# Refining a minibinder against a Rhodospirillales peptidoglycan binding-like domain-containing protein

Target sequence: MPNLYQLKSSIDESASADEDDVLAVKTALNRIGYYDDPGWGISSYPDRNLFDAIQKFQTDFGLTSDRVMKPGGPTEKELAARSPIYRCVRCGGPHGGVYGPICHKCLEREQNS

Starting minibinder: SEREELERLLRAFIRYVVAGDEAVAKALFRAIAYFGDPKLVEEVLVALDPSPEERRRLLAFFEERARRGGRVDAYFANFVRRKFGQ

Predicted structure:
Amino acid sequence: MPNLYQLKSSIDESASADEDDVLAVKTALNRIGYYDDPGWGISSYPDRNLFDAIQKFQTDFGLTSDRVMKPGGPTEKELAARSPIYRCVRCGGPHGGVYGPICHKCLEREQNS
Amino acid sequence: SEREELERLLRAFIRYVVAGDEAVAKALFRAIAYFGDPKLVEEVLVALDPSPEERRRLLAFFEERARRGGRVDAYFANFVRRKFGQ
Repeated sequence: MPNLYQLKSSIDESASADEDDVLAVKTALNRIGYYDDPGWGISSYPDRNLFDAIQKFQTDFGLTSDRVMKPGGPTEKELAARSPIYRCVRCGGPHGGVYGPICHKCLEREQNS
Repeated sequence: SEREELERLLRAFIRYVVAGDEAVAKALFRAIAYFGDPKLVEEVLVALDPSPEERRRLLAFFEERARRGGRVDAYFANFVRRKFGQ
């Protein structure tokens, strides 16, 4: 049973954020229609679309609309309930759980080696 | 305007890339990427008309970061390579 991905640090517009945290949150929000890929793919760069998506999600689900996600906080819990992201057992990175406990990148690497 | 602000950031970014100040260049590019508007960045970069040296330095900057998994950097490495013909 794959473990849920959990934030390592706060996602905050005024501070640097963990790359995997950003990827996980963008992917989760994109899956449920809150984050729009600006045309260069879902990246680890915090961008305005990410924080707008966090705020809109917070507003829609009655959370404090502060554009911040804290580890273990109410926004992370609500997002995980509605759009779960999993932690890869090989690399620790976020994935959609399609292939069980291993992300597509790690599975592809193992099949090609 | 967003275009004017992006133009100022891109001018500074090119200057610091050429100067070899990686820390400042990285911070400027993060600010540029924050806008999340690849088409506008492309338009402004073309309008700035970087010199051949600036183009080489920009490409090197983006390619190094793309090798480390930078998806935005890979996008712009491809753009610089195709648009400026190198």

The site centres on a target loop running from Pro38 to Asp47. Its aromatic residues Trp40 and Tyr45 meet binder helices 2 through 5, while nearby target residues Glu13, Arg48 and Phe51 offer charged and nonpolar partners.

Every structure here, and every gain, loss or tie, is computed rather than measured. Each step modifies the reference, the best design so far, and all substitutions are in the binder.

## Step 1: Y34F/R65Y/Y75L

Y34F/R65Y/Y75L is predicted to be severely damaging, and no reliable complex emerges. Binder Phe34 lacks the hydroxyl that probably bonds to target Glu13. The other substitutions replace a hydrogen-bond partner of target Tyr45 and a ring lying against Trp40, so any of the three could be responsible.

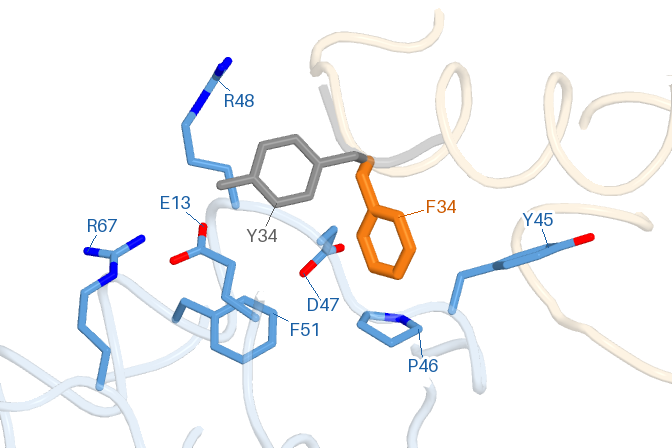
Y34F is overlaid on the reference pose near target Glu13, Arg48 and Phe51, with the old side chain gray, the new one orange and target residues blue. Each close-up shows one of several predicted models, with close polar atoms joined by dashes; the text follows the consensus of the predictions, so the two can differ.

## Step 2: G36A/V72T/Y75H

With G36A/V72T/Y75H, predicted affinity is much lower and the binder's placement is uncertain. Binder Val72 and Tyr75 normally cover target Trp40, and their more polar replacements may suit its indole ring poorly.

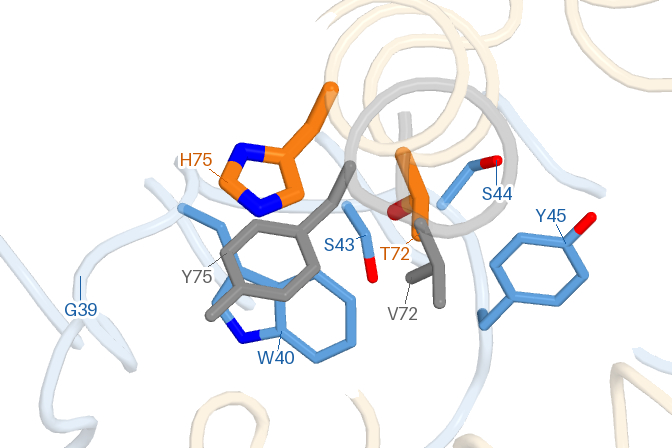
V72T and Y75H appear beside target Trp40 and Tyr45.

## Step 3: A33I/R71K/Y75R

A33I/R71K/Y75R is far inferior by the score, with no dependable pose. Binder Ala33 nestles against target Trp40 and Tyr45, where isoleucine may not fit, and Y75R removes an aromatic partner of that tryptophan.

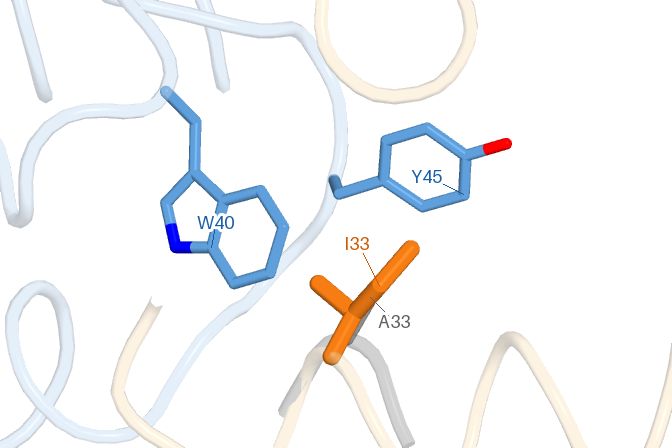
A33I is shown with target Trp40 and Tyr45.

## Step 4: E2M/R71E

E2M/R71E lowers predicted affinity. Uncharged methionine cannot keep binder Glu2's salt bridge to target Arg48. Binder Arg71 rests on target Gly41, whereas glutamate only grazes the loop. Either loss could matter.

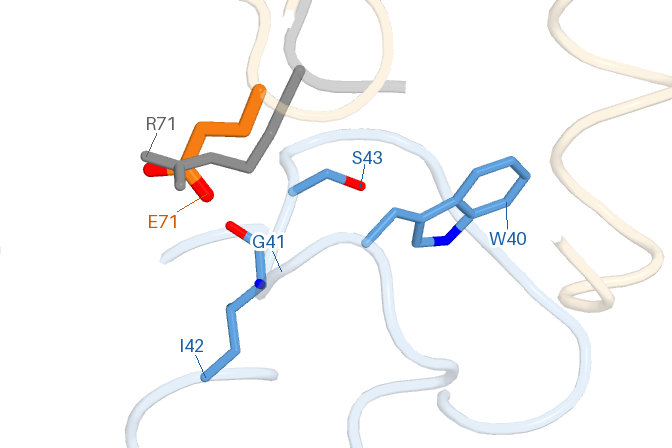
R71E is shown by target Trp40 through Ser43.

## Step 5: F35Y/G36M/A77R

F35Y/G36M/A77R is predicted to be damaging. Binder position 35 keeps its backbone hydrogen bond to target Arg48, position 77 makes no lasting contact, and Met36 gains packing against target Pro38, Asp47 and Asn49. These contacts do not explain the decline; perhaps the binder's loop needs glycine's backbone freedom.

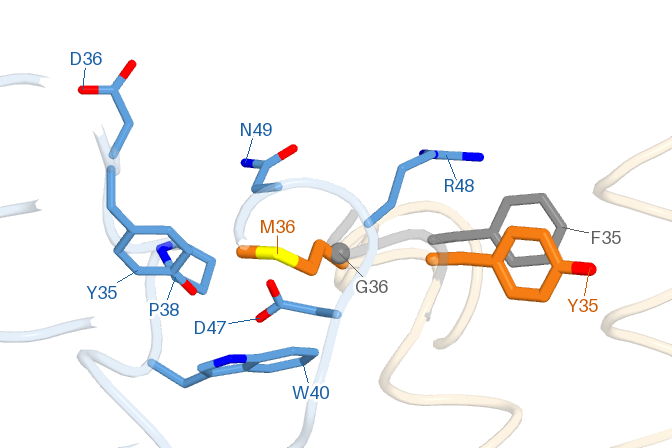
G36M and F35Y appear with target Pro38, Asp47, Arg48 and Asn49.

## Step 6: P38M/R65I

Predicted affinity is far lower for P38M/R65I, which cannot be placed with confidence. Binder Pro38 ordinarily sits against the target's Pro38 and Trp40, and flexible methionine may fit less neatly. Isoleucine also cannot reproduce binder Arg65's hydrogen bond to target Tyr45.

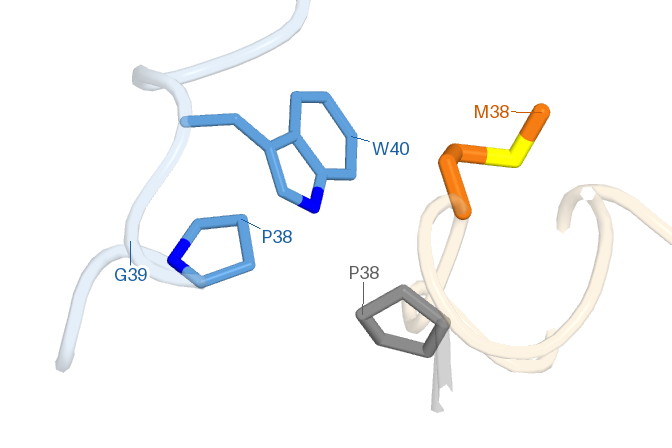
P38M is shown beside target Pro38, Gly39 and Trp40.

## Step 7: E64R/R71K/Q86L

E64R/R71K/Q86L is predicted to be advantageous and becomes the reference. Binder position 71 trades packing on target Gly41 for a hydrogen bond from lysine to the target's Ile42 backbone. That bond may help, though binder positions 64 and 86, which lack stable target contacts, could act indirectly.

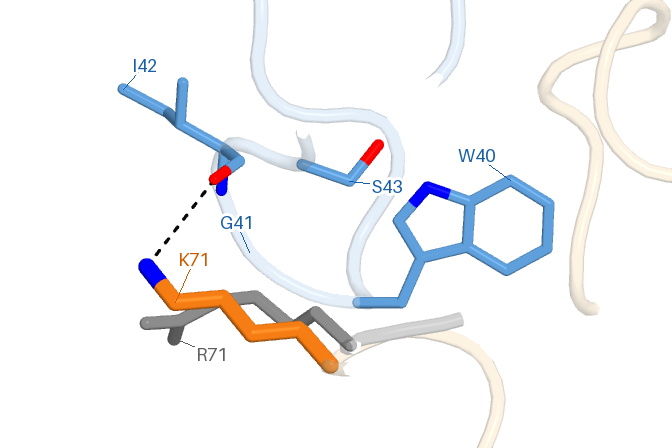
R71K appears alongside target Gly41 and Ile42.

## Step 8: E2Q/R30I/V72S

By the score, E2Q/R30I/V72S is markedly inferior. Neutral glutamine gives up the salt bridge to target Arg48. Binder Ile30 and Ser72 keep their predecessors' aromatic partners, although serine offers less nonpolar surface. Binder Tyr34 also loses target Phe51, and the bond to target Ile42 disappears, suggesting a wider shift.

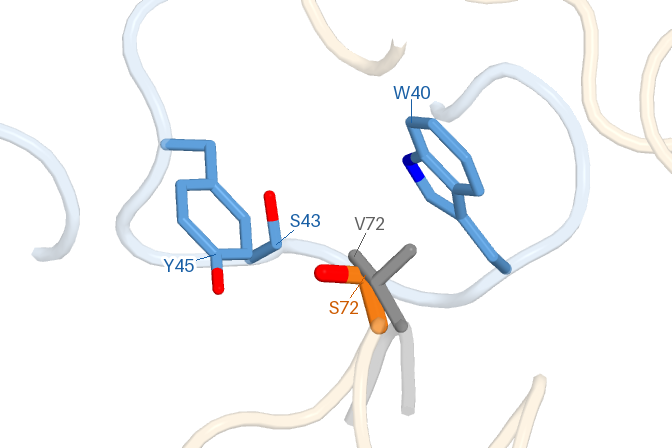
V72S is shown with target Trp40, Ser43 and Tyr45.

## Step 9: E2D/D73E

E2D/D73E gives much higher predicted affinity and is carried forward. Binder Asp2 preserves the salt bridge to target Arg48. Binder Glu73, one methylene longer than aspartate, keeps the hydrogen bond to target Tyr45 and now also packs against it, a plausible source of the gain. Binder Lys71 additionally settles against target Gly41.

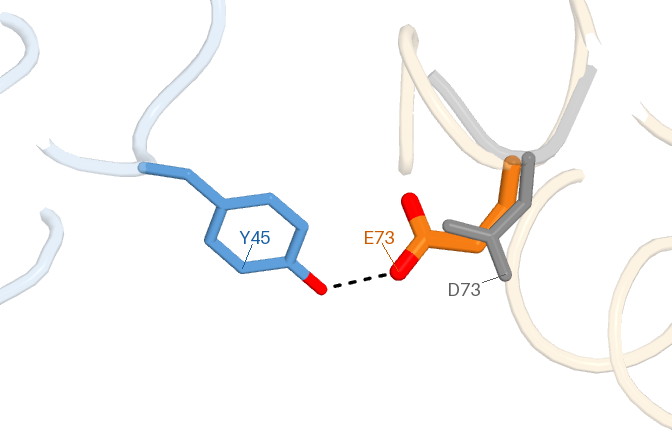
D73E appears next to target Tyr45.

## Step 10: D2E/G36V/D37Y

D2E/G36V/D37Y is predicted to be strongly damaging. The salt bridge survives and binder Val36 reaches target Pro38, Asp47 and Asn49, but binder Tyr37 finds no steady partner. Binder Ala33, Pro38 and Lys71 each lose an interaction, as though the bulkier loop unseats the surrounding helices.

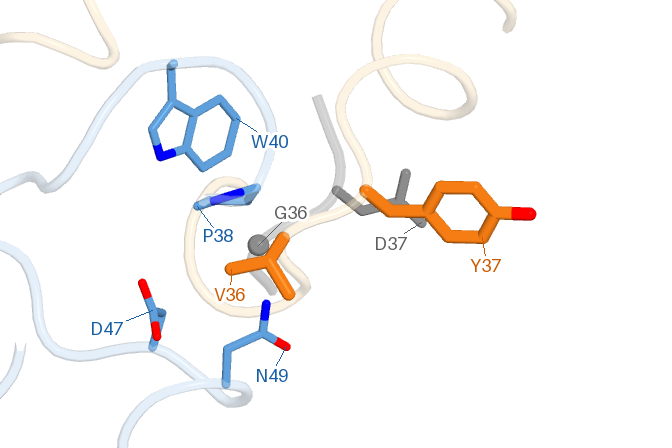
G36V and D37Y are shown with target Pro38, Trp40, Asp47 and Asn49.

## Step 11: E22D/F29L/F76M

E22D/F29L/F76M is superior by the score, making it the new reference. Binder Met76 maintains packing on target Trp40, while binder Leu29 largely relinquishes target Tyr45 and position 22 stays out of contact.

Smaller or more flexible side chains may let the interface resettle: binder Arg30 gains target Pro46, and binder Pro38 gains target Gly39. Binder Lys71 leaves target Gly41 and now leans on Ile42 without the hydrogen bond.

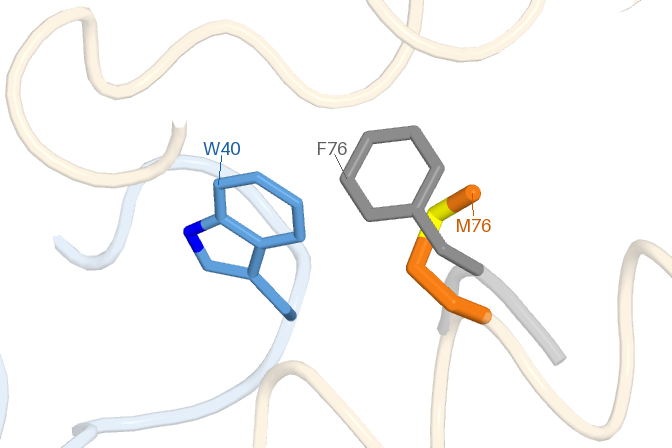
F76M is shown beside target Trp40.

## Step 12: D22Y/R30P/E73Y

Predicted affinity is lower with D22Y/R30P/E73Y. Binder Pro30 loses arginine's hydrogen bond to the target's Ala17 backbone and may distort helix 2, where Lys26 loses its salt bridge to target Glu19. Target Tyr45 forfeits hydrogen bonds from binder positions 65 and 73. Position 22 remains uninvolved.

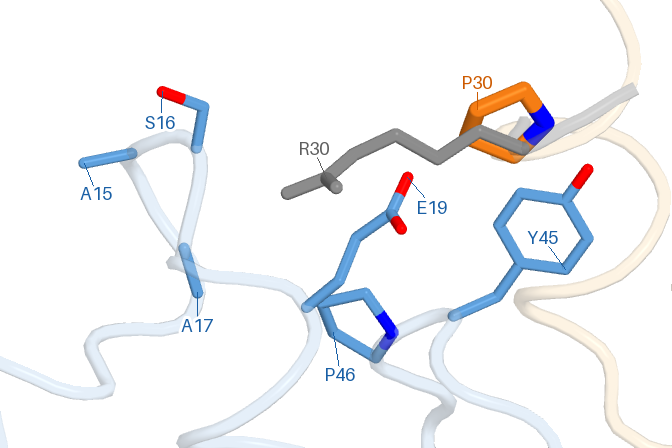
R30P appears with target Ala17, Glu19, Tyr45 and Pro46.

## Step 13: A33V/Y34E/Y75E

A33V/Y34E/Y75E is predicted to be highly damaging and yields no trustworthy pose. Two aromatic rings that pack against the target become carboxylates, and binder Glu34 may be repelled by target Glu13 and Asp47. Valine could also crowd target Tyr45.

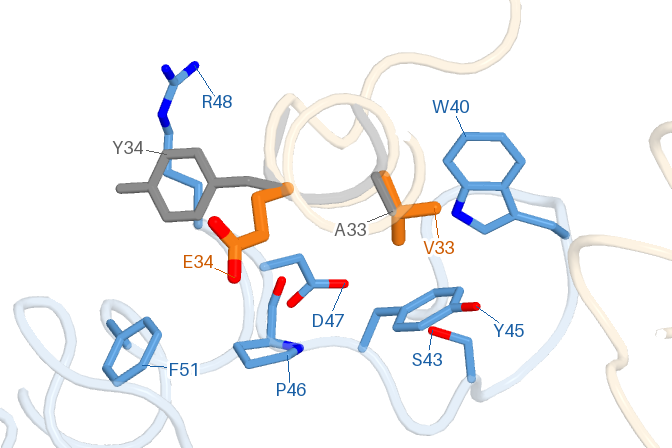
Y34E and A33V are overlaid on the reference pose near target Tyr45, Asp47 and Phe51.

## Step 14: L29Y/Y34Q/D37P

L29Y/Y34Q/D37P is greatly inferior by the score, leaving the complex unresolved. Glutamine can form hydrogen bonds but probably cannot replace binder Tyr34's broad packing against target Glu13, Asp47, Arg48 and Phe51. Proline may also constrain the binder's loop.

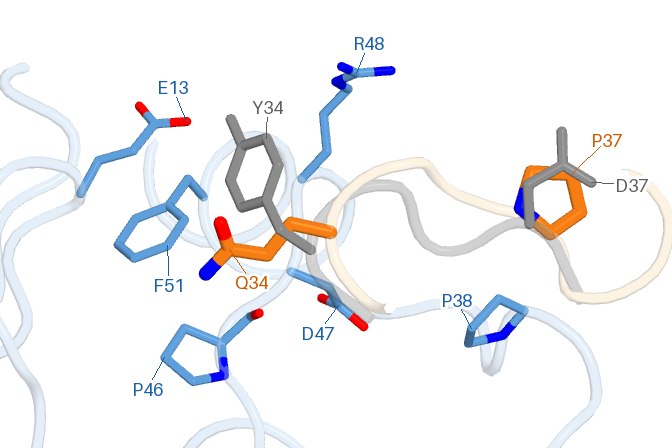
Y34Q and D37P are superimposed on the reference pose beside target Glu13, Pro38 and Phe51.

## Step 15: D2E/K71R

D2E/K71R is predicted to be tolerated, with essentially no change, so the reference stays. Both substitutions conserve charge, retaining the salt bridge to target Arg48 and packing on Ile42 and Ser43. Unless their effects cancel, this suggests that the gains in steps 7 and 9 owe more to the other substitutions made there.

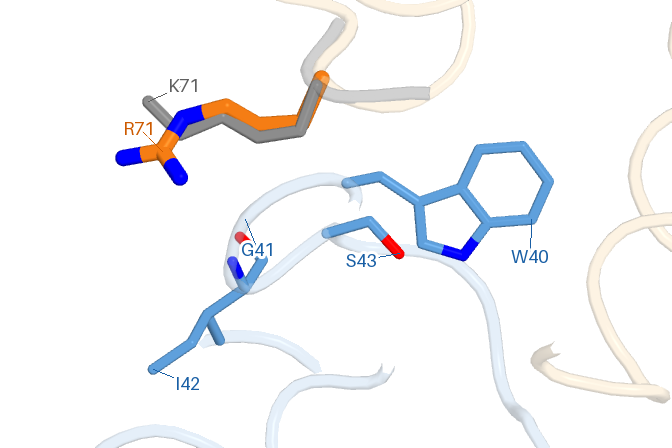
K71R is shown with target Ile42 and Ser43.

## Step 16: L29K/G36L

L29K/G36L sharply lowers predicted affinity. Binder Lys29 gains a hydrogen bond to target Tyr45, and binder Leu36 meets target Trp40 and Tyr45. However, binder Lys26 loses target Glu19, and binder Arg30 loses target Ala17 and Tyr45. The new contacts seem to displace more valuable ones.

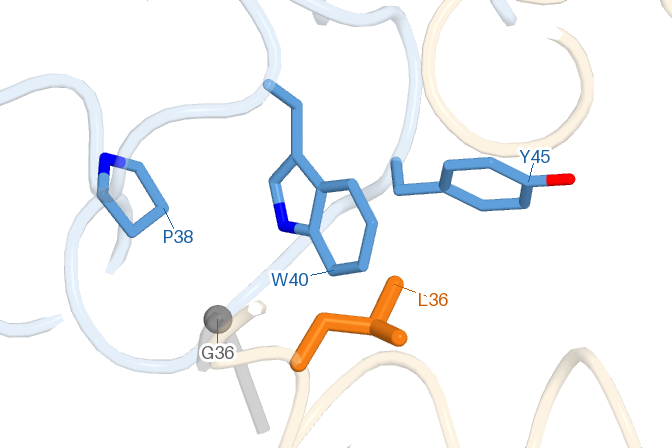
G36L appears beside target Pro38, Trp40 and Tyr45.

## The resulting design

The best design comes from step 11 and carries E2D/E22D/F29L/E64R/R71K/D73E/F76M/Q86L. Its interface is confidently modelled, and its predicted affinity is far higher than at the start.

Final sequence: SDREELERLLRAFIRYVVAGDDAVAKALLRAIAYFGDPKLVEEVLVALDPSPEERRRLLAFFERRARRGGKVEAYMANFVRRKFGL

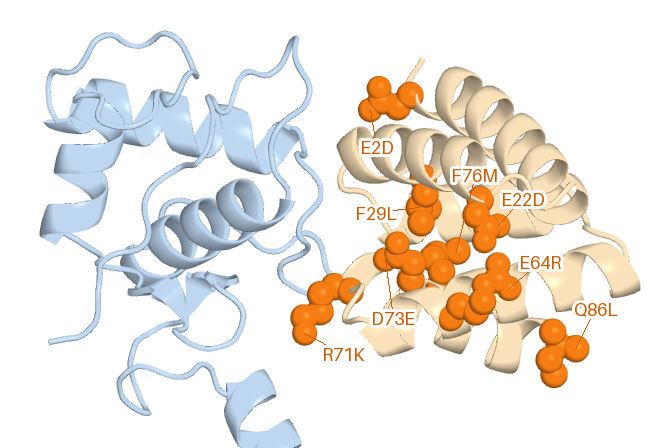
The final complex shows the target in pale blue and the binder in pale orange, with substituted side chains as orange spheres.

## What this target wants

Because substitutions come in groups, preferences at single positions are inferences. The predictions favor a largely nonpolar cover for target Trp40 and Tyr45, built from the binder's small Ala33, Pro38, Val72, aromatic Tyr75 and Met76. They also favor hydrogen bonds to target Tyr45 from binder Arg65 and Glu73.

Beside this core, binder Tyr34 supplies both a ring for packing and a hydrogen bond to target Glu13. The preferred binder has an acid at position 2 for target Arg48, lysine or arginine at 71, and Lys26 and Arg30 reaching target Glu19 and Ala17.

The predictions argue against enlarging binder Gly36 or Ala33, replacing Tyr34, Tyr75, Arg30 or Arg65, making position 72 polar, or neutralizing position 2. They favor extra contacts when the core interactions stay in place.